# Substitutions in a helical minibinder against a betaproteobacterial acetyltransferase

The surface covered by the binder was a largely nonpolar face formed by helices of the target, an acetyltransferase from Betaproteobacteria, with charged side chains scattered around it. The 75-residue binder lay across this face with two helices joined by a loop. All structures and binding effects described here were computed, and none is an experimental measurement.

Target sequence: MTHPIAIAQAVRSACVAAALEGYERAQISGLCQEGAWEVAVDAIRMVDLKTVLQAMTENRPARCVHPVPQAPDPDSSTAAVPPPLNRDGF

Starting binder sequence: PAAAAARRRAYRRAARIMRSAARELMPILRELLEQALRESGESLSDDERRREVRSMVRDILSTLFRRFLEVILNQ

Predicted starting complex, target first:
Amino acid sequence: MTHPIAIAQAVRSACVAAALEGYERAQISGLCQEGAWEVAVDAIRMVDLKTVLQAMTENRPARCVHPVPQAPDPDSSTAAVPPPLNRDGF
Amino acid sequence: PAAAAARRRAYRRAARIMRSAARELMPILRELLEQALRESGESLSDDERRREVRSMVRDILSTLFRRFLEVILNQ
Repeated sequence: MTHPIAIAQAVRSACVAAALEGYERAQISGLCQEGAWEVAVDAIRMVDLKTVLQAMTENRPARCVHPVPQAPDPDSSTAAVPPPLNRDGF
Repeated sequence: PAAAAARRRAYRRAARIMRSAARELMPILRELLEQALRESGESLSDDERRREVRSMVRDILSTLFRRFLEVILNQ
């Protein structure tokens, strides 16, 4: 009936938790209130929508592991060139 | 007296910080919530979706402001 309300509650919970956790960690690190709040804002930017939506639909203990067939490793074409020899002053 | 003045200053500082944060957060929250509604599979009209997203953004920001005040005032 009110599917949008459930979505709103999940997003709110994730954002509030991320912000408070980031704020607390920033305070422990010695940041002032404005700096701690900037960390909290950044934590909200990092909220993963897939994780939030998965938590909404989860009815069992977290089982997000797909039985993925082993993907072929693309490691037969290695052409890495690390040229740190030249220090140009220009 | 002195405690009341300090609380009023903390409130004003929190409101200023939150107003700046709300400007940054509003587009982020709007995008998150619109995408979540689309992925939920529910079909809302454009008007209903916009109203719901706006309401949800305001609720989130209001909740964050209250929690932020609690943290500051418990210092």

Each step altered the working design, meaning the best one up to that point, and was compared with it.

## The amino-terminal edge of the target

L37V was predicted to leave binding about the same and was not kept. Leu37, late in the binder's first helix, had rested against target Pro4, whereas the shorter valine only grazed target Ile7. Both are nonpolar, which may explain the tolerance.

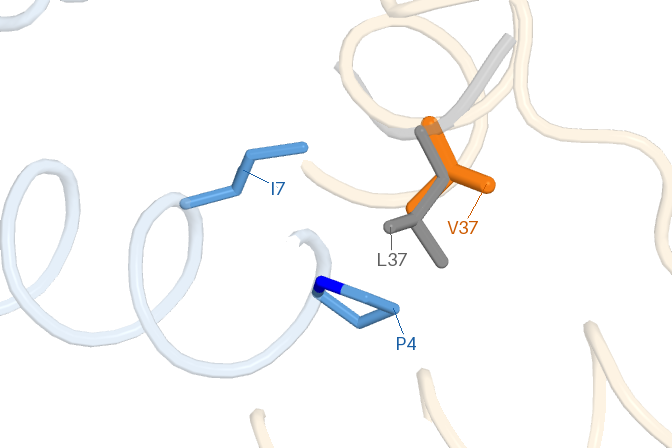
L37V beside target Pro4 and Ile7, with the old side chain in gray, the new one in orange and target residues in blue. The close-ups each come from a single predicted structure, whose polar contacts are dashed; the text follows the consensus of the predictions, so the two can differ.

E42H, in the binder's loop, also made no appreciable difference to predicted binding. Glu42 had lain against target His3, but the histidine could not be placed reliably, so no structural explanation was available. The starting design was retained.

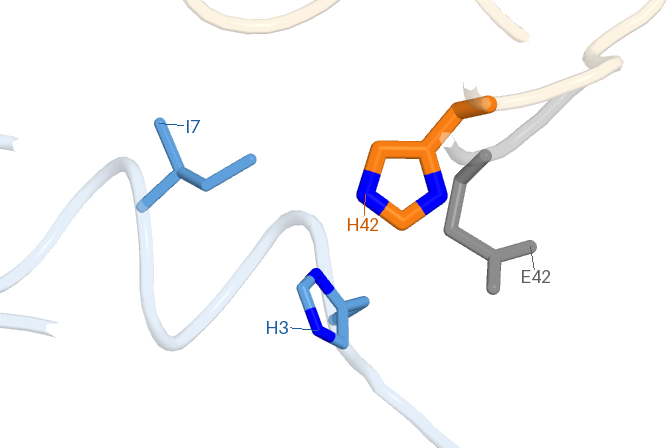
E42H near target His3 and Ile7, with the variant laid onto the earlier design's pose.

E42A/E52L gave a far better predicted binder, which became the working design. Binder Ala42 settled against target Pro4 instead of His3. In the second helix, Glu52 had only brushed target Pro4 and Ile5, while Leu52 packed against target Ala8. Binder Leu44 also reached Pro4 and binder Arg13 formed a salt bridge with target Glu34, although some packing elsewhere was lost. Removing charges beside a nonpolar patch plausibly helped, but neither substitution was tested alone.

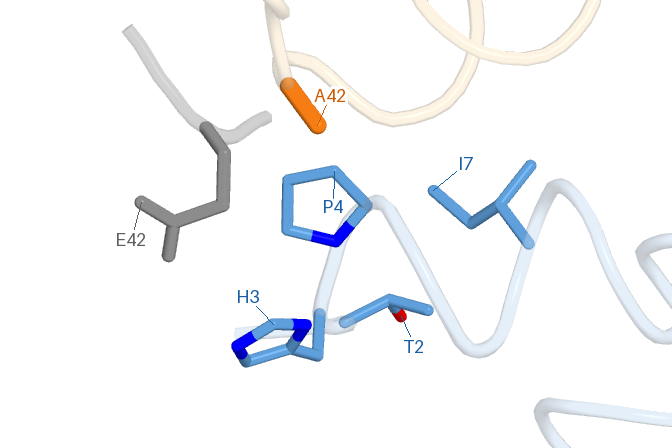
E42A with target Thr2, His3, Pro4 and Ile7.

## The middle of the target's first helix

With T63M, predicted binding was essentially unchanged. Methionine in the binder's second helix packed against target Val16, which threonine had scarcely reached. The closer contact brought no evident benefit, and Thr63 stayed.

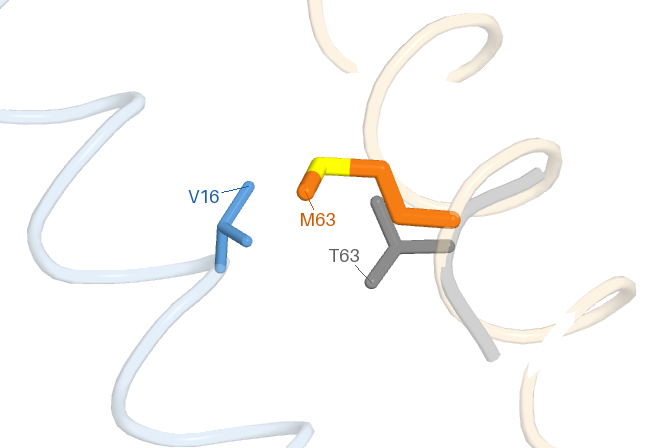
T63M next to target Val16.

M56N was predicted to boost binding and was carried forward. Met56, in the binder's second helix, had leaned on target Arg12; the shorter, polar asparagine lay against target Ala8. The binder shifted, bringing its Leu29, Leu33 and Leu52 onto target Ile44, Val11 and Pro4, respectively, while losing a salt bridge and some other packing. The gain may have come from this reseating.

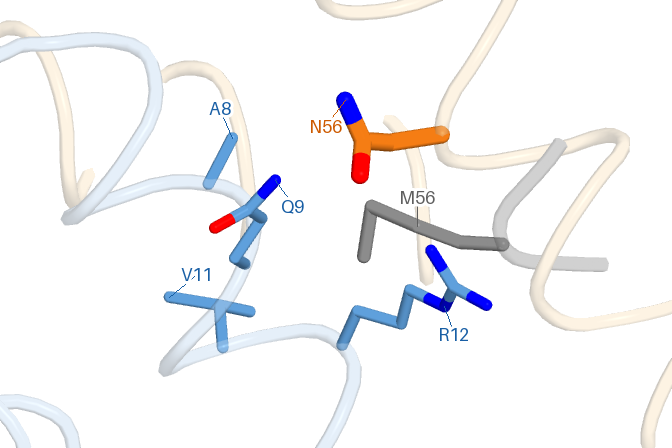
M56N among target Ala8, Gln9, Val11 and Arg12.

## Arg45 and the margins of the face

I28V/A42S was neither a better nor a poorer predicted binder and was set aside. Valine in the binder's first helix preserved the packing of Ile28 on target Arg45. In the loop, serine gave up the contact of Ala42 with target Pro4, suggesting that this contact was dispensable.

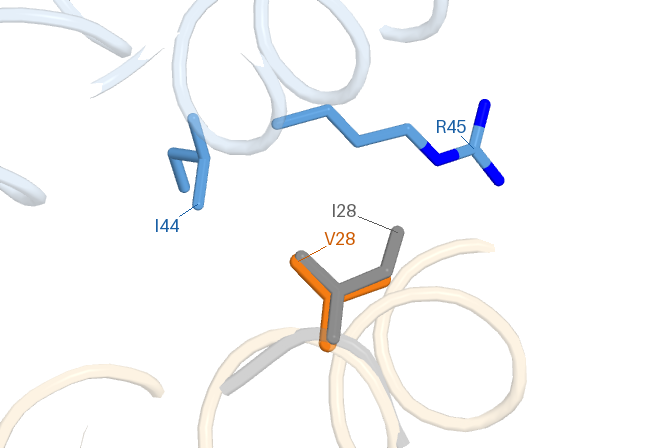
I28V by target Ile44 and Arg45, with the old binder laid onto the new pose.

E24W/N56S was predicted to diminish binding and was rejected. Binder Glu24 had packed on target Val41 and formed a salt bridge with target Arg45; tryptophan touched both but could not pair with the charge. Binder Ser56 had less contact with target Ala8 than asparagine had. The pose moved, and binder Leu29 and Leu64 lost nonpolar contacts. Either substitution could have been responsible.

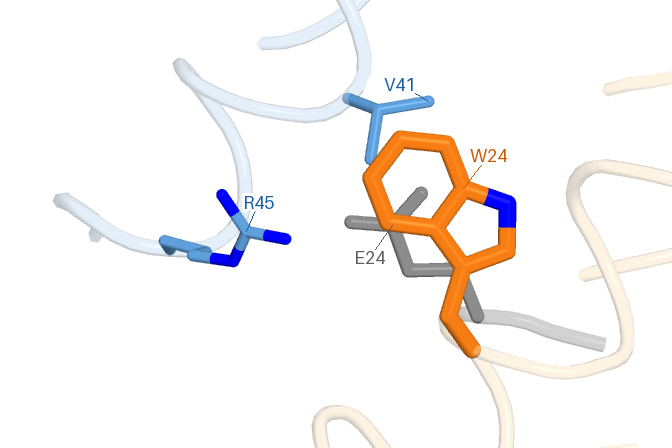
E24W against target Val41 and Arg45, with the old binder laid onto the new pose.

L37Q/I72V yielded a poorer predicted binder and was also dropped. Binder Gln37 stayed on target Pro4 and hydrogen-bonded to its backbone, but lost leucine's contact with target Ile7. Near the binder's carboxyl terminus, Ile72 had packed on target Gln33, which valine hardly met. Binder Leu32 gained contacts while Leu29 and Leu52 lost some. The new hydrogen bond apparently did not offset the lost packing.

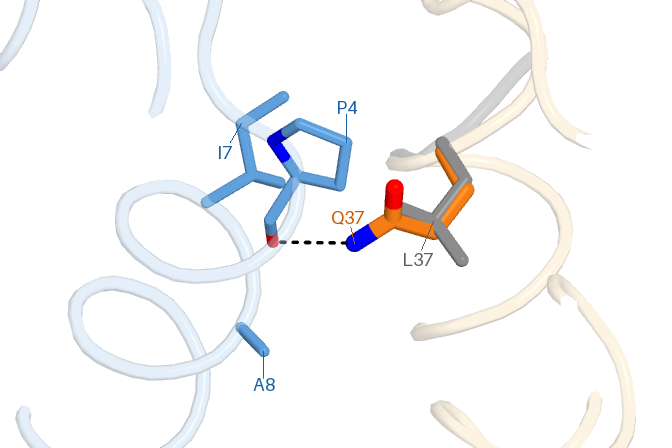
L37Q with target Pro4, Ile7 and Ala8, with the old binder laid onto the new pose.

## The patches around Trp37 and Ala8

A21F had little effect on predicted binding and was not adopted. Ala21, in the binder's first helix, had packed on target Trp37. Phenylalanine extended to target Glu38 and Val41 as well, with a shift in pose. The site thus accepted a large ring without rewarding it.

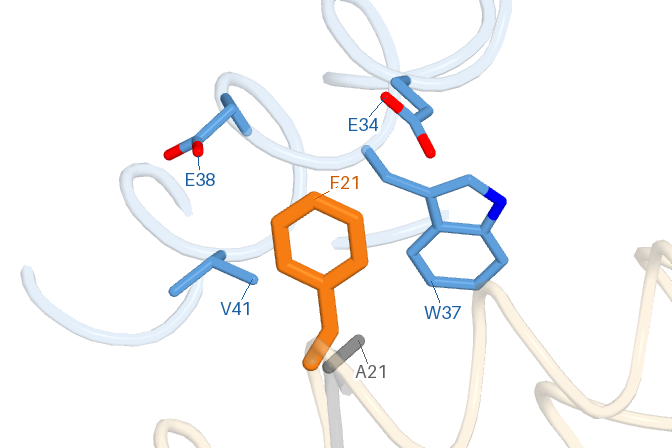
A21F among target Glu34, Trp37, Glu38 and Val41, with the old binder laid onto the new pose.

L52R was predicted to diminish binding sharply, so leucine remained. Binder Leu52 had covered target Pro4, Ile5 and Ala8, whereas arginine only skimmed the first two. Binder Leu29 and Leu64 also lost contacts. Together with the loose fit of the original glutamate, this suggested that the patch suited a nonpolar side chain better than either charge.

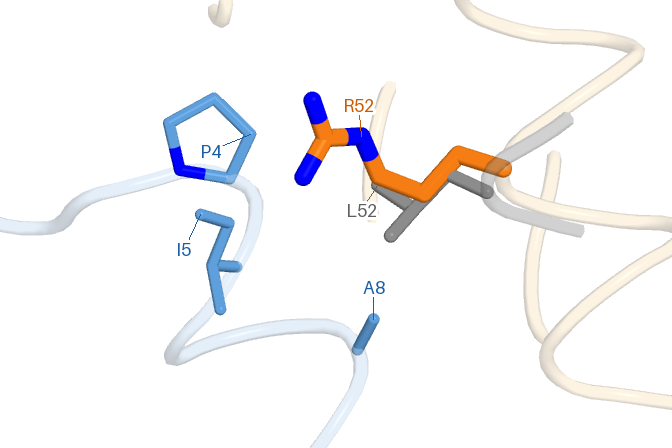
L52R facing target Pro4, Ile5 and Ala8.

L33T/F68W produced a better predicted binder and replaced the working design. In the binder's first helix, threonine loosened the contacts Leu33 had made with target Ala8 and Val11. In the second, Trp68 kept phenylalanine's packing on target Tyr23 and Trp37 and added a hydrogen bond to Tyr23, as its ring nitrogen allows. The pose shifted, binder Asn56 hydrogen-bonded to the backbone of target Ala8, and binder Ile60 and Phe65 met target Cys15 and Trp37, respectively. The gain could not be assigned to one substitution.

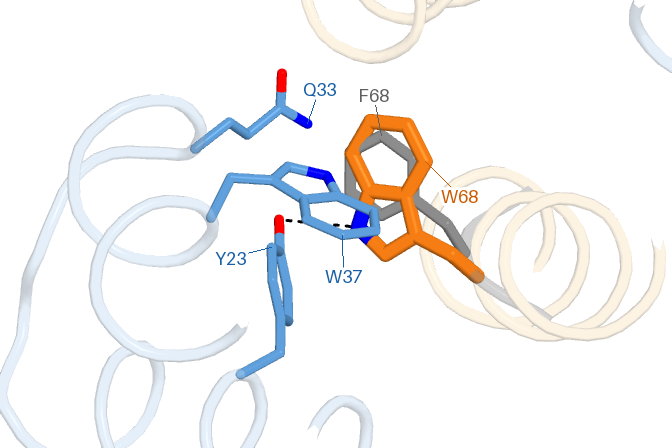
F68W with target Tyr23, Gln33 and Trp37, with the old binder laid onto the new pose.

## The binder's second helix

R58E left predicted binding much as it was and was not retained. Neither side chain at this binder position made a lasting contact with the target, consistent with the indifference to charge reversal.

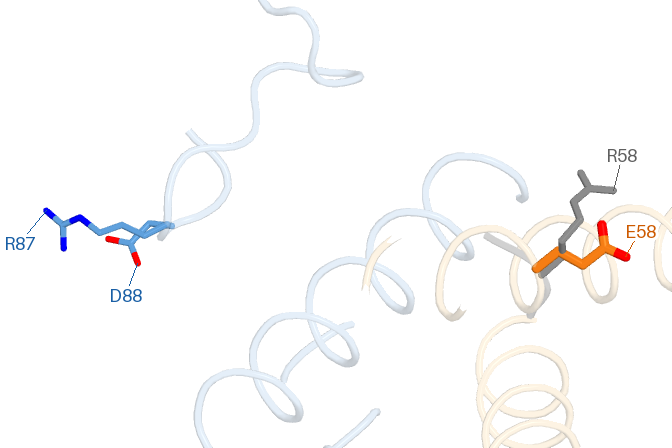
R58E shown with target Arg87 and Asp88.

N56W made a much poorer predicted binder and was discarded. Tryptophan spread over target Pro4, Ile7 and Ala8 but lost the hydrogen bond from binder Asn56 to the Ala8 backbone. As the pose moved, binder Leu29 left target Cys15 and Ile44, and binder Leu37 left Pro4. The large ring probably disturbed the seating of the first helix.

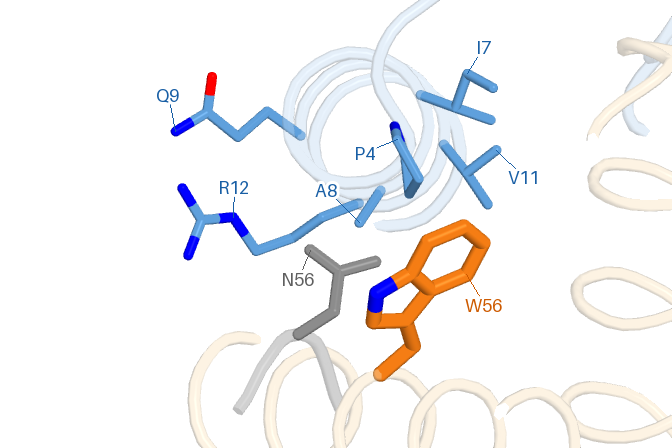
N56W near target Pro4, Ile7, Ala8 and Arg12.

## The binder's first helix

A21E was predicted to diminish binding, and it was not kept. Binder Glu21 added target Val41 to alanine's contact with Trp37, but placed a negative charge close to target Glu38. Other contacts were both gained and lost. Since the bulkier phenylalanine had been tolerated, repulsion was a likelier cause than size.

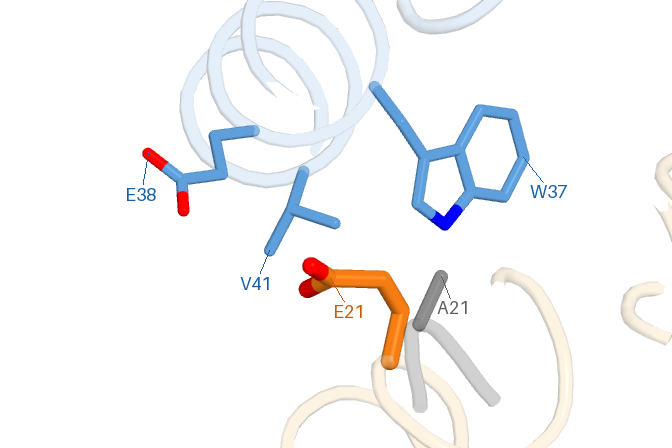
A21E beside target Trp37, Glu38 and Val41.

For L37K, the predicted loss of binding was large, and Leu37 was retained. The binder's leucine had packed on target Pro4 and Ile7. No reliable pose emerged for lysine, so a mismatch between its charge and these nonpolar residues remained only an inference.

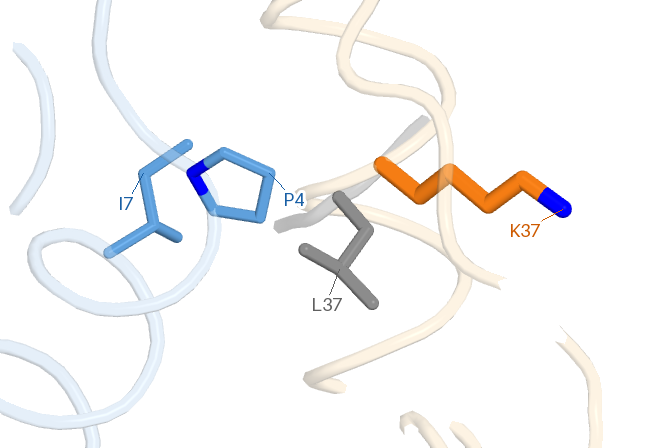
L37K near target Pro4 and Ile7.

A21T was predicted to boost binding and entered the working design. Like alanine, binder Thr21 packed on target Trp37, so the contacts did not explain the gain. A slightly larger, uncharged side chain may simply have fitted the ring more closely.

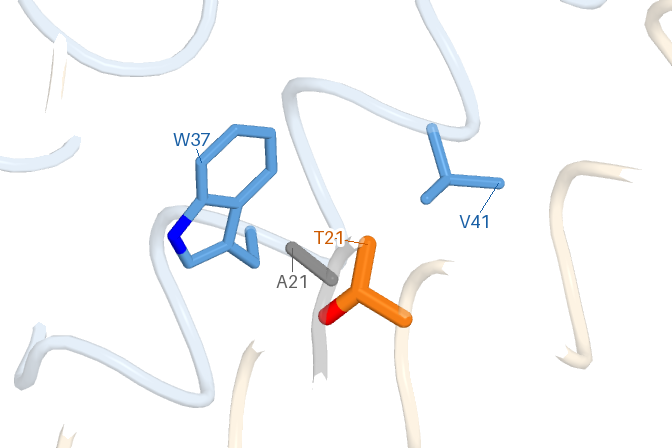
A21T next to target Trp37 and Val41.

L25I/F65M was a far poorer predicted binder and was rejected. Binder Leu25 had spanned target Val41 and Ile44, while the differently branched isoleucine held only Ile44. In the second helix, methionine lost the contact of Phe65 with target Trp37. The salt bridge from binder Arg13 to target Glu34 also disappeared. Shape seemed to matter beyond hydrophobicity, although the two effects were not separated.

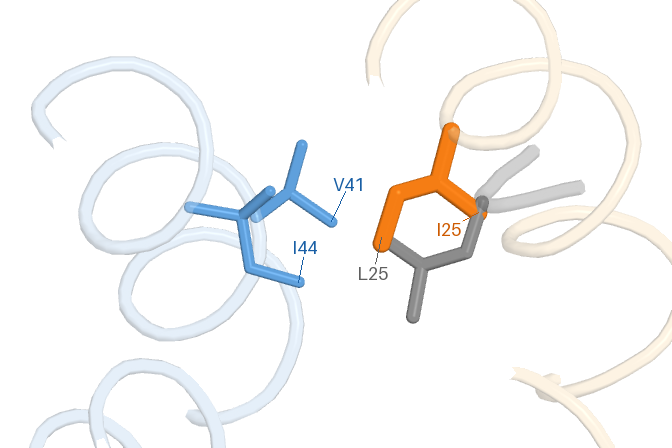
L25I with target Val41 and Ile44.

A10R/R13L was predicted to diminish binding and was not carried forward. Binder position 10 made no stable target contact as either alanine or arginine. Leucine at binder position 13 abolished the salt bridge with target Glu34, and binder Ile17 came away from target Gln33. The lost charge pair was a plausible cause, and the nearby new arginine did not replace it.

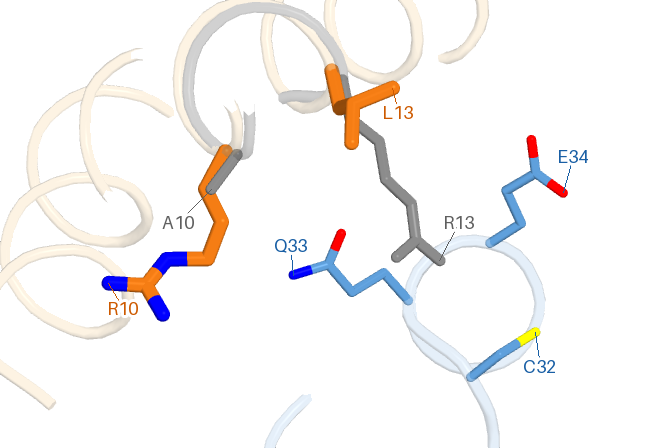
A10R/R13L near target Cys32, Gln33 and Glu34.

## The complete interface

The best design carried A21T/L33T/E42A/E52L/M56N/F68W. It was a far better predicted binder than the starting design, and its interface was modelled with confidence.

Final binder sequence: PAAAAARRRAYRRAARIMRSTARELMPILRELTEQALRESGASLSDDERRRLVRSNVRDILSTLFRRWLEVILNQ

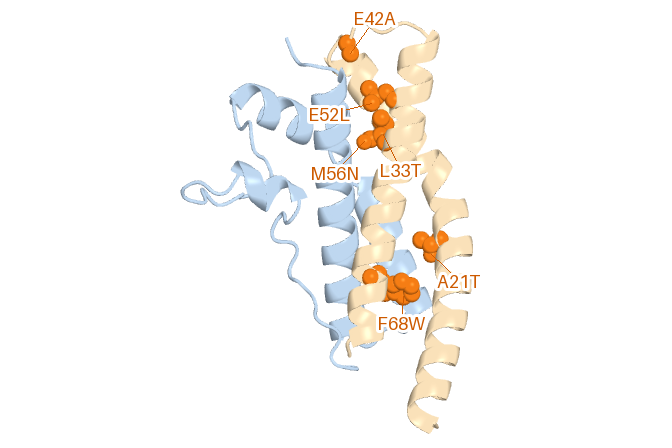
The final complex, with the target in pale blue, the binder in pale orange and side chains that differ from the start as orange spheres.

At the target's amino-terminal patch of Pro4, Ile5, Ile7 and Ala8, the predictions favored nonpolar side chains at binder positions 37 and 52, along with a compact asparagine at 56 that could hydrogen-bond to the Ala8 backbone. Across the center, binder Leu25, Leu29, Ile60 and Leu64 covered target residues including Cys15, Val16, Val41 and Ile44; several poorer variants lost the contact between binder Leu29 and target Ile44.

Around target Tyr23 and Trp37, the favored design had threonine at binder position 21, phenylalanine at 65 and tryptophan at 68. Binder Arg13, Glu24 and Asp59 supplied opposite charges for target Glu34, Arg45 and Arg12, respectively.

The predictions argued against positive charge at binder positions 37 and 52, a bulky ring at 56 and an acid at 21. They also disfavored the paired substitutions that removed salt bridges or loosened the packing at 25 and 65. Additional contact alone, as at 21 and 63, was not enough to boost predicted binding.